The target is a probable UbiX-like flavin prenyltransferase from Bacillus subtilis. Its site spans several helices and loops, mixing exposed hydrophobic side chains with charged ones.

Target sequence: MKAEFKRKGGGKVKLVVGMTGATGAIFGVRLLQWLKAAGVETHLVVSPWANVTIKHETGYTLQEVEQLATYTYSHKDQAAAISSGSFDTDGMIVAPCSMKSLASIRTGMADNLLTRAADVMLKERKKLVLLTRETPLNQIHLENMLALTKMGTIILPPMPAFYNRPRSLEEMVDHIVFRTLDQFGIRLPEAKRWNGIEKQKGGA

Starting design, an 89-residue helical minibinder: NADREKGFRQYLRIILKNLKEGNISLEGLDEYLANFKRNVSEEGKKIKRIRKEDGLSKRDKELIEEALEESRFWSRFLSRIKKEVYRNV

The two are predicted to dock like this:
Amino acid sequence: MKAEFKRKGGGKVKLVVGMTGATGAIFGVRLLQWLKAAGVETHLVVSPWANVTIKHETGYTLQEVEQLATYTYSHKDQAAAISSGSFDTDGMIVAPCSMKSLASIRTGMADNLLTRAADVMLKERKKLVLLTRETPLNQIHLENMLALTKMGTIILPPMPAFYNRPRSLEEMVDHIVFRTLDQFGIRLPEAKRWNGIEKQKGGA
Amino acid sequence: NADREKGFRQYLRIILKNLKEGNISLEGLDEYLANFKRNVSEEGKKIKRIRKEDGLSKRDKELIEEALEESRFWSRFLSRIKKEVYRNV
């Protein structure tokens, strides 16, 4: 299956993907699965705590998650290609994004590859999408999100939707992933869109 | 680390500005910092329990130690923020 959105110039879509230690590792795993199915070239960085949340929440090993990506990088490798503004990408997704990572990105504390890659997206004015997960939110969490929104970042908390009548947790997760992909113009035939109120009828 | 010191100065500047403008009270800030530090501490405790498990690969052990270092960094960072805020009020 090919992505429906293509880069200017006709090349494959190329995205950096970060996974941090907030709850919601399944969002990152499903994102990678759908990006692979869509033929998107992915450059993955997983934070040290995300390794724990991946195993605990999903049952996948880090190796299995890395096999979903096209390229993988150590969180400590500040010399990686994705640390450079000259490396051409269509943007970055952090799924899930912890409040620690949010604070680091907001303040320019780029002391690891994941936050460095995000900082590069901001300076190059490339699309950065953060699936920020924390509840409840306090004032400082919200101020950090607002500041990044003003810089063009898309704050996309992984809130479930019910208007599409999900029948499983997997469907709820996938809907959030599809909304994330929408930010890059990647439209999958599996994604259900709201087109107004439609009556769903059994066969007739 | 120069990136960590930059982050600290920016975070402190933002907090002090919000206090001076009345956007957050000192009580609200104390609650925020205490909650953040408690969450960091609870993460550290979980990581230490996981470190004691049998069957960890060399890579798992390295990632666990990195997560612990991050936890210790954030704990000190938040304590330092609180200390510097109180010097300025």
């Amino acid at each position: 299956m090919k992505a429906e959105f293509k880069r200017k110039g006709g090349g494959k879509v190329k995205l950096v993907v970060g996974m941090t230690g907030a709850t919601g590792a399944i969002f990152g795993v499903r994102l990678l699965q759908w990006l692979k199915a869509a033929g998107v070239e992915t450059h993955l960085v997983v934070s040290p705590w995300a390794n724990v949340t991946i195993k605990h929440e999903t049952g996948y090993t880090l190796q299995e998650v890395e096999q979903l990506a096209t390229y993988t990088y150590s969180h400590k490798d500040q010399a990686a290609a994705i640390s450079s503004g000259s490396f051409d990408t269509d943007g970055m997704i952090v799924a899930p994004c912890s409040m620690k990572s949010l604070a680091s990105i907001r303040t320019g504390m780029a002391d690891n590859l994941l936050t460095r890659a995000a900082d590069v997206m901001l300076k190059e004015r490339k699309k950065l999408v953060l699936l920020t997960r924390e509840t409840p939110l306090n004032q400082i969490h919200l101020e950090n999100m607002l500041a990044l929104t003003k810089m063009g970042t898309i704050i996309l908390p992984p809130m479930p939707a019910f208007y599409n009548r999900p029948r499983s947790l997997e469907e709820m997760v996938d809907h959030i992933v599809f909304r994330t992909l929408d930010q890059f113009g990647i439209r999958l035939p599996e994604a259900k869109r709201w087109n107004g109120i439609e009556k769903q009828k059994g066969g007739a | 680390n120069a990136d960590r010191e930059k982050g600290f100065r920016q975070y402190l500047r933002i907090i002090l500005k919000n206090l001076k403008e009345g956007n957050i009270s000192l009580e609200g800030l104390d609650e925020y910092l205490a909650n953040f530090k408690r969450n960091v501490s609870e993460e550290g405790k979980k990581i230490k329990r996981i470190r004691k498990e049998d069957g960890l690969s060399k890579r798992d052990k390295e990632l666990i130690e990195e997560a612990l270092e991050e936890s210790r960094f954030w704990s000190r960072f938040l304590s330092r923020i609180k200390k510097e805020v109180y010097r300025n009020v």

All structures here are modeled, so every effect on binding is a prediction rather than a measurement. Each trial changes the baseline, the best design so far, and only an improvement replaces it. Residues belong to the binder unless marked as the target's.

Q: Trial 1 makes Y32V and R59N. Tyr32 lies against target Asn138 and Ile140, while Arg59 touches target Leu62 and pairs with target Glu66. What is the expected outcome?

A: Binding is likely impaired. Val32 keeps both partners, but Asn59 has no lasting contact. The lost salt bridge may be responsible, though neither change is tested alone.

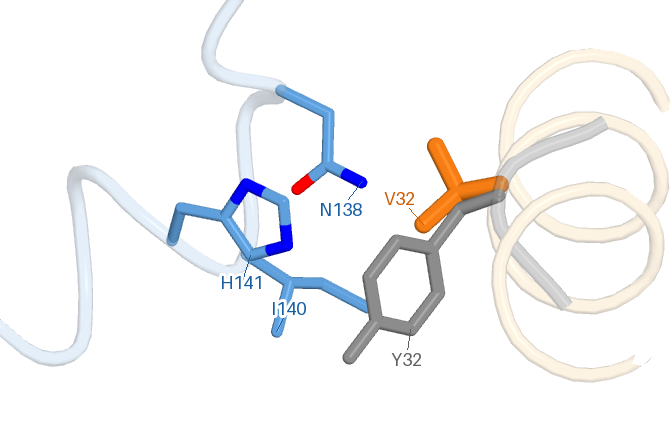
Y32V, with the old side chain gray, the new one orange, and target Asn138, Ile140 and His141 blue. Throughout, dashed lines are the polar contacts of just the one model drawn; the text counts only contacts that most of the models share.

Q: Trial 2 makes E70D in helix 3, where Glu70 grazes target Lys100. How does it compare with the baseline?

A: It probably matches the baseline. Asp70 forms a salt bridge with target Lys100, perhaps offset by Tyr11 and Ile24 leaving target Ile140.

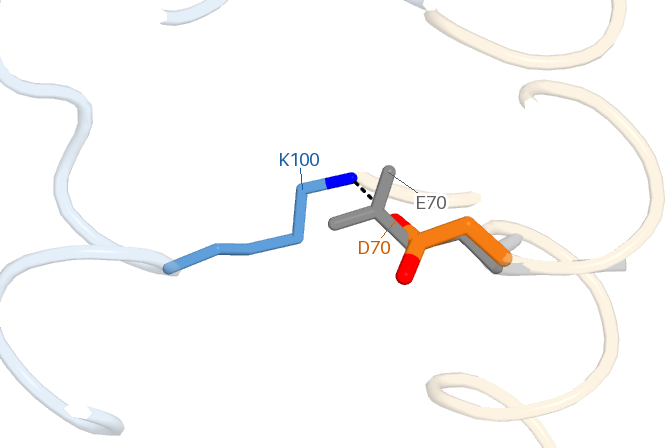
E70D beside target Lys100.

Q: Trial 3 combines I14A, Y32F, E43Q and W74F. Ile14 meets target Arg106, and Tyr32 target Asn138 and Ile140. Glu43 pairs with target Lys100, and Trp74 covers target Lys100 and Met109. How does binding look?

A: Very poor; predicted binding deteriorates sharply. The binder cannot be placed reliably, so its contacts are unknown. Shrinking two hydrophobic side chains while removing a charge and a hydroxyl may strip too much support at once.

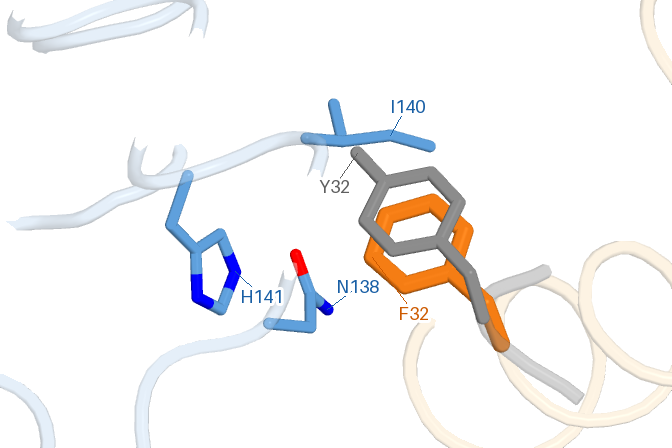
Y32F with target Asn138, Ile140 and His141.

Q: Trial 4 makes I14L, N18D, D60E and L63D. The old residues contact target Arg106, Glu143, Lys55 and Asn51, respectively. How well should this variant bind?

A: Less well than before, by prediction. Asp18 replaces a hydrogen bond to target Glu143 with a nearby like charge, a plausible penalty, and Leu14 leaves target Arg106. Glu60 keeps the salt bridge, while Asp63 touches target Pro48 and hydrogen-bonds to target Asn51.

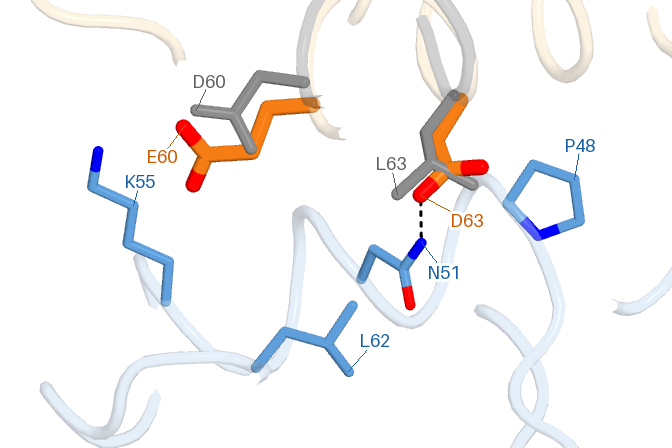
L63D and D60E with target Pro48, Asn51 and Lys55.

Q: Trial 5 makes D3F and Q10E in helix 1. Asp3 rests on target Ala110 and Asp111, and Gln10 on target Thr107. Is the variant predicted to outperform the baseline?

A: No; performance is on par. Phe3 adds target Met109 to the old contacts and Glu10 stays on target Thr107, so the extra hydrophobic contact brings no evident net gain.

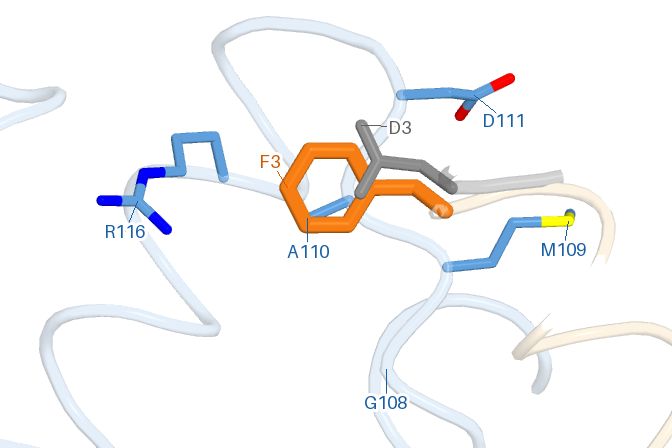
D3F with target Met109, Ala110 and Asp111.

Q: Trial 6 makes D3F alone, replacing the aspartate beside target Ala110 and Asp111. What is the consequence?

A: Predicted binding is probably reduced. Phe3 keeps both neighbors, but Tyr11 and Ile24 lose target Ile140. Q10E may have offset a cost in trial 5, though the difference is uncertain.

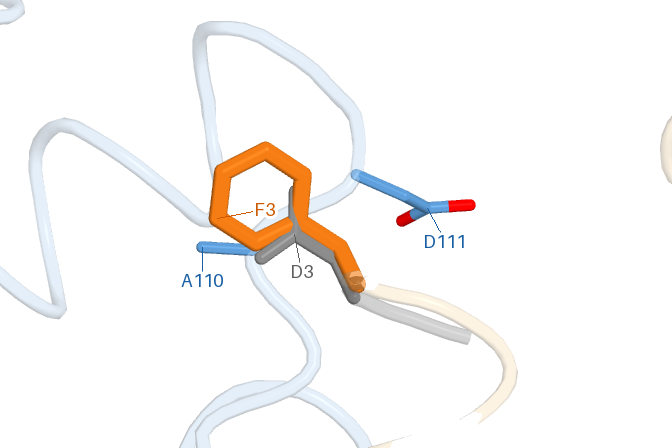
D3F with target Ala110 and Asp111.

Q: Trial 7 combines D3A, K6R, E21K and L63D. Asp3 touches target Ala110 and Asp111, Lys6 brushes target Thr107 and Gly108, Glu21 has no regular partner, and Leu63 meets target Asn51. What outcome is expected?

A: Binding is likely impaired. Ala3 keeps only target Asp111, Asp63 hydrogen-bonds to target Asn51, and neither Arg6 nor Lys21 engages. Helix 1 may sit less well, since Arg4, Gln10 and Tyr11 all give up contacts.

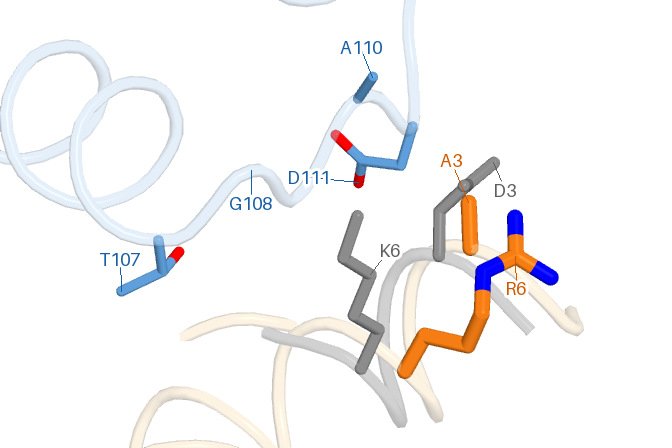
D3A and K6R with target Thr107, Gly108, Ala110 and Asp111.

Q: Trial 8 combines D3A, N39E, L63D and E66D. Asp3 and Leu63 start as in trial 7, Asn39 grazes target Glu134, and Glu66 touches target Pro48 and pairs with target Lys76. How does the variant compare?

A: It is predicted to outperform the baseline, and all four changes carry forward. Asp66 keeps the salt bridge and adds a hydrogen bond to target His75, while Asp63 meets target Pro48 and bonds to target Asn51. Ala3 touches target Asp111. Short acids seem to suit helix 3, perhaps outweighing Glu39's like charge near target Glu134, but no change is isolated.

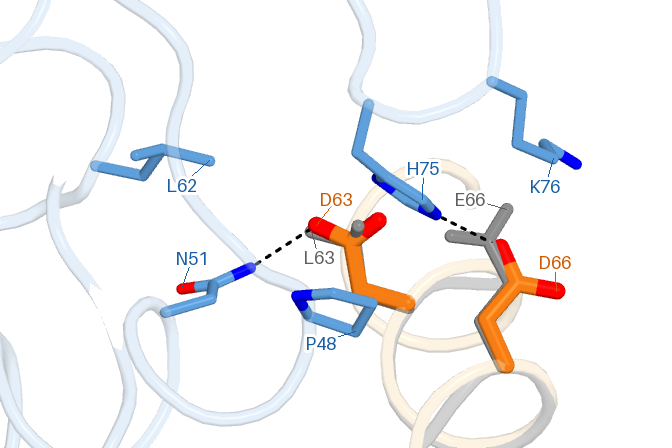
E66D and L63D with target Pro48, Asn51, His75 and Lys76.

Q: Trial 9 makes R4Y. Arg4 lies along target Met109 and forms a salt bridge with target Asp111. How does this look for binding?

A: Very poor, with a large predicted loss. Tyr4 only skims target Met109, and Ala3 also leaves target Asp111. A neutral ring cannot replace the charge pair that probably anchors this end of helix 1.

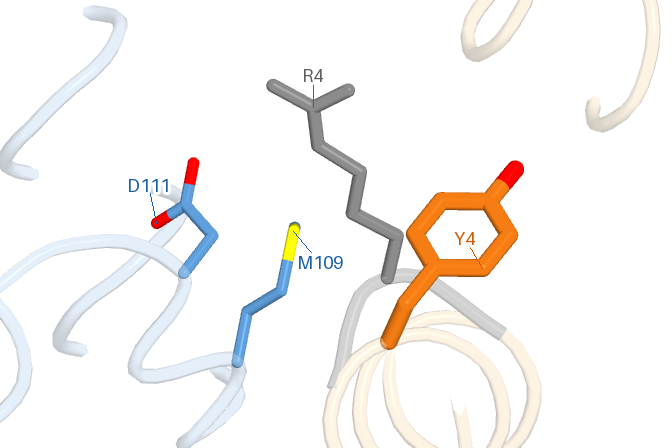
R4Y with target Met109 and Asp111.

Q: Trial 10 makes R59F in helix 3, where Arg59 pairs with target Glu66. How well should the binder bind afterward?

A: Better than before, by prediction, so Phe59 joins the baseline. It has no stable target contact, and the only gain is distant, with Tyr11 reaching target Ala103. The contacts do not explain this result.

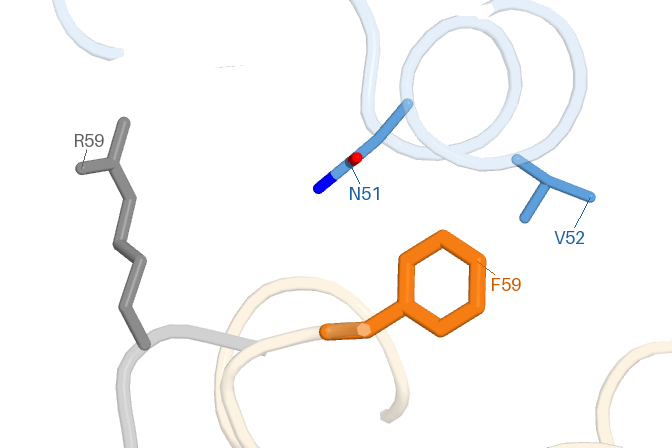
R59F near target Asn51 and Val52, with the old binder laid onto the new pose.

Q: Trial 11 makes Y11M and F59R. Tyr11 touches target Ala103 and Thr107 and hydrogen-bonds to target Asn144, while Phe59 lacks a partner. Is the variant predicted to outperform the baseline?

A: Yes, and both changes carry forward. Met11 rests on target Thr107, and Arg59 touches target Leu62 and pairs again with target Glu66. Only Y11M separates this design from that of trial 8, so methionine earns the credit over that design, perhaps because a flexible chain fits better than a rigid ring.

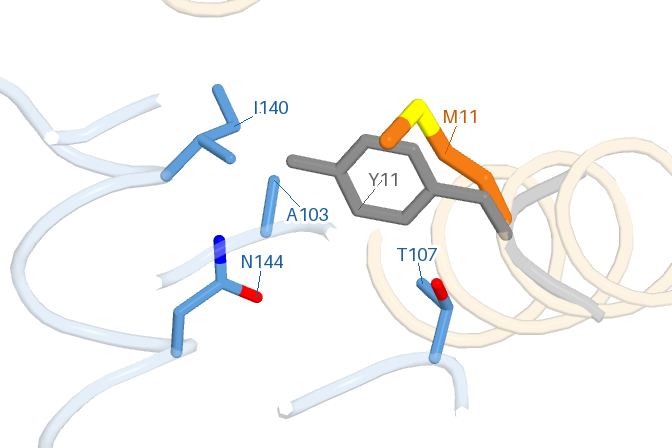
Y11M with target Ala103, Thr107, Ile140 and Asn144.

Q: Trial 12 makes S25T and L29V. Ser25, in a loop, hydrogen-bonds to target Gln139, and Leu29, in helix 2, leans on target Ile140. What follows for binding?

A: Reduced binding is predicted. Neither new residue holds its partner, and Asn18 loses target Glu143. Both side chains branch close to the backbone, which may unsettle this corner.

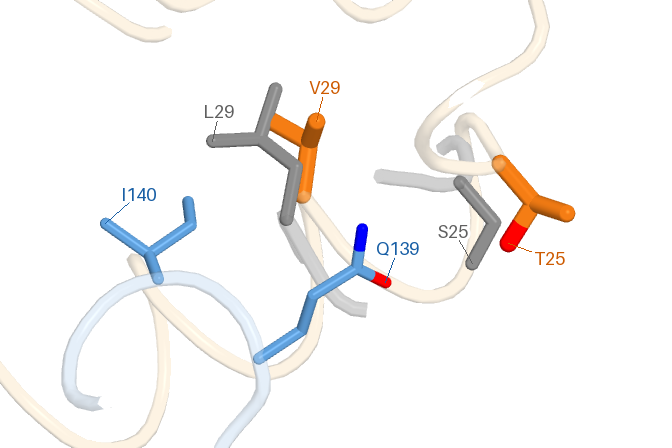
S25T and L29V with target Gln139 and Ile140.

Q: Trial 13 combines N18S, S25T, L29V and K46E. The old residues contact target Glu143, Gln139, Ile140 and Trp49, respectively. What is the expected outcome?

A: Binding is likely impaired. Glu46 stays against target Trp49, but Ser18, Thr25 and Val29 all disengage, again suggesting that the patch around target Ile140 matters.

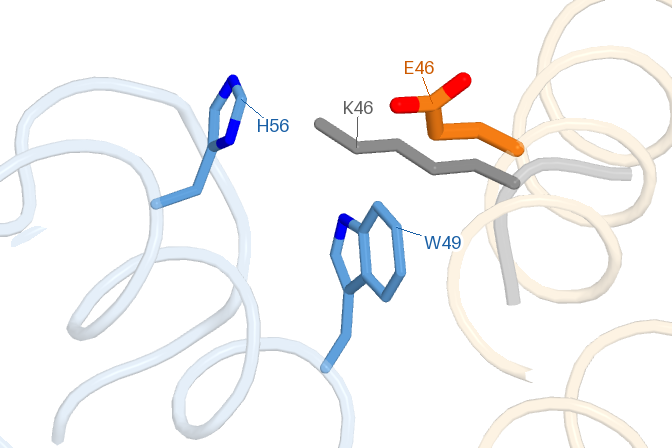
K46E with target Trp49 and His56.

Q: Trial 14 makes A3Y and K46E. Ala3 touches target Asp111, and Lys46 target Trp49. How does this compare with the baseline?

A: It probably matches it. Tyr3 adds target Ala110 and a hydrogen bond to target Arg116, while Glu46 keeps target Trp49. Packing lost by Arg59 and Asp63 may cancel the gains.

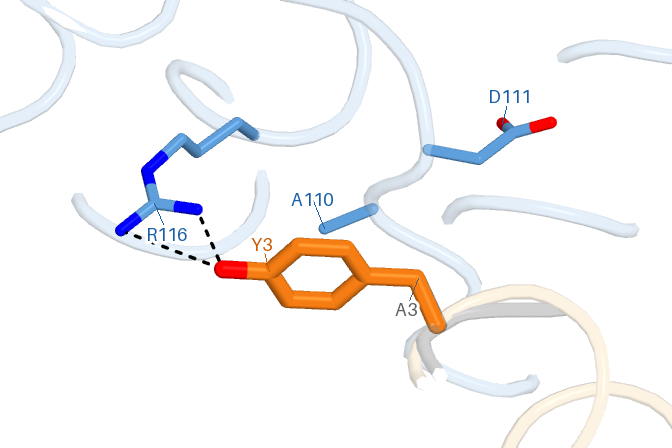
A3Y with target Ala110, Asp111 and Arg116.

Q: Trial 15 combines R4I, K6N, Q10S and E39N. Arg4 holds target Met109 and Asp111, Lys6 brushes target Gly108, Gln10 meets target Thr107, and Glu39 sits near target Glu134. How does binding look?

A: Very poor; predicted binding falls steeply. Ile4 touches target Asp111 without a salt bridge, Ser10 bonds to the backbone of target Thr107, and both new asparagines are unengaged. Given trial 9, losing Arg4 is the likeliest cause.

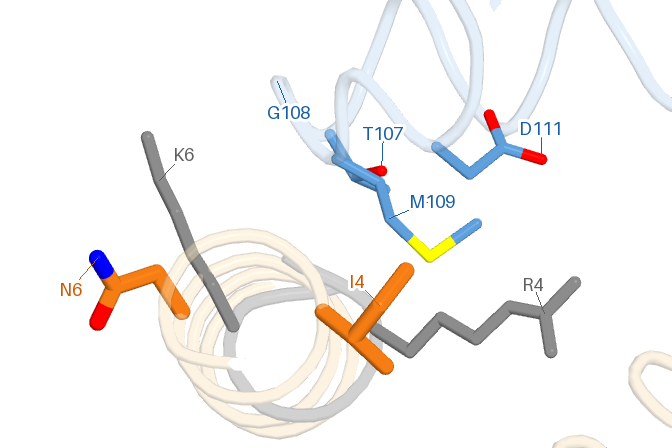
R4I and K6N with target Thr107, Gly108, Met109 and Asp111.

Q: Trial 16 makes Q10S, E39R, I50D and D63S. Gln10 meets target Thr107, Glu39 neighbors target Glu134, Ile50 covers target Val52, and Asp63 engages target Pro48 and Asn51. How well should it bind?

A: Less well than before, by prediction. Arg39 gains a salt bridge with target Glu134, and Ser10 bonds to the backbone of target Thr107. However, Asp50 hardly reaches target Val52, and Ser63 keeps the hydrogen bond but loses target Pro48. Lost nonpolar packing may outweigh the new charge pair.

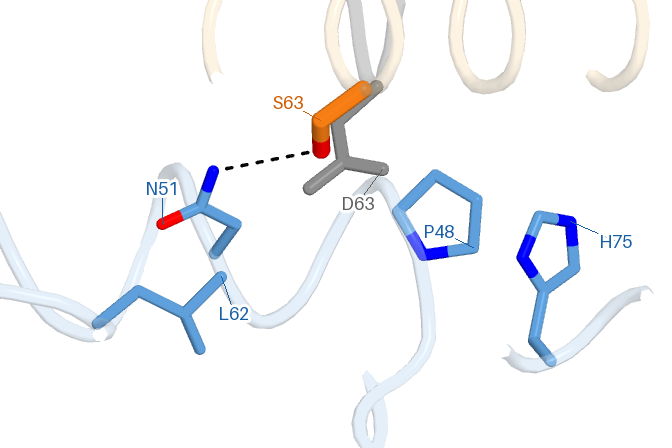
D63S with target Pro48 and Asn51.

Q: Trial 17 makes I14L and D63L. Ile14 lies against target Arg106, while Asp63 touches target Pro48 and bonds to target Asn51. Is the variant predicted to outperform the baseline?

A: No; it underperforms. Leu14 keeps target Arg106, and Leu63 touches target Asn51 without a hydrogen bond. Ser25 also loses its bonds to target Gln139, so the cost could arise at either end of the site.

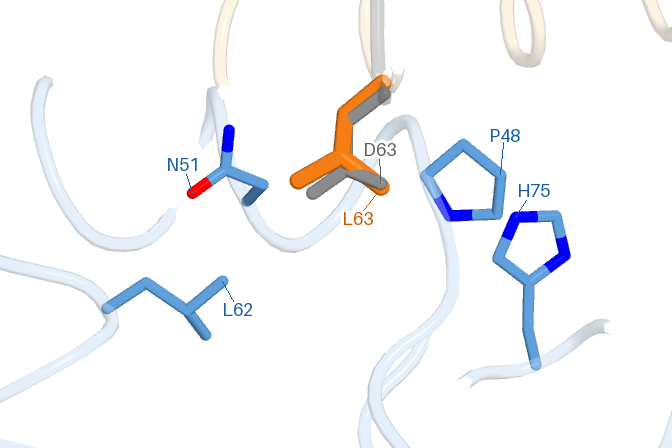
D63L with target Pro48, Asn51 and His75.

Q: Trial 18 combines F36I, K46E, I47L and D63L. Phe36 rests on target Lys100, Lys46 and Ile47 on target Trp49, and Asp63 engages target Pro48 and Asn51. What is the consequence?

A: Essentially unaltered binding is predicted. Ile36 only grazes target Lys100, Glu46 and Leu47 keep target Trp49, and Leu63 touches target Asn51. A new salt bridge between Glu62 and target Lys76 may compensate for the lost contacts.

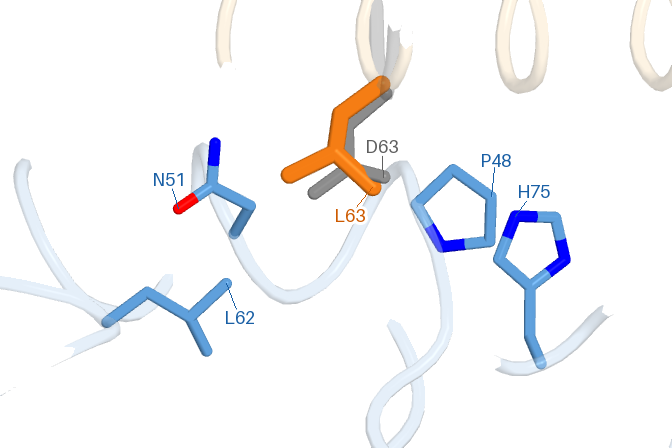
D63L with target Pro48, Asn51, Leu62 and His75.

The best design overall comes from trial 11. It carries D3A, Y11M, N39E, L63D and E66D, has a confidently modeled interface, and is predicted to bind far better than the start.

Final sequence: NAAREKGFRQMLRIILKNLKEGNISLEGLDEYLANFKREVSEEGKKIKRIRKEDGLSKRDKEDIEDALEESRFWSRFLSRIKKEVYRNV

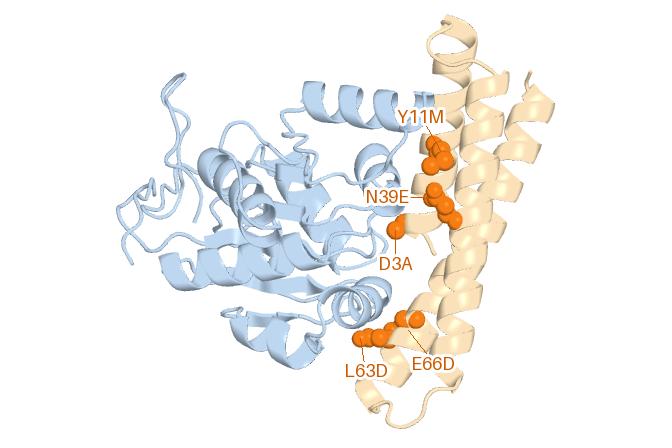
The final complex, with the target pale blue, the binder pale orange, and side chains that differ from the start as orange spheres.

In helix 1, the predictions favor arginine at position 4 to pair with target Asp111, and methionine over tyrosine at 11. Around target Gln139, Ile140 and Glu143, they favor keeping neutral hydrogen-bonders, Asn18 and Ser25, beside the larger Leu29 and Tyr32. The best design also surrounds target Lys100 with aromatic and acidic residues, including Trp74 and Glu43, and sets Ile14 against target Arg106 and Ile50 against target Val52. Aspartates at 63 and 66 appear to suit target Asn51, His75 and Lys76. Except at positions 4 and 11, these preferences rest on grouped changes.

Positions 46 and 47 seem tolerant, and the salt bridge at 59 is dispensable. The predictions argue most clearly against replacing Arg4, and more tentatively against acids at 18 or 50, threonine and valine together at 25 and 29, and trimming several central contacts at once.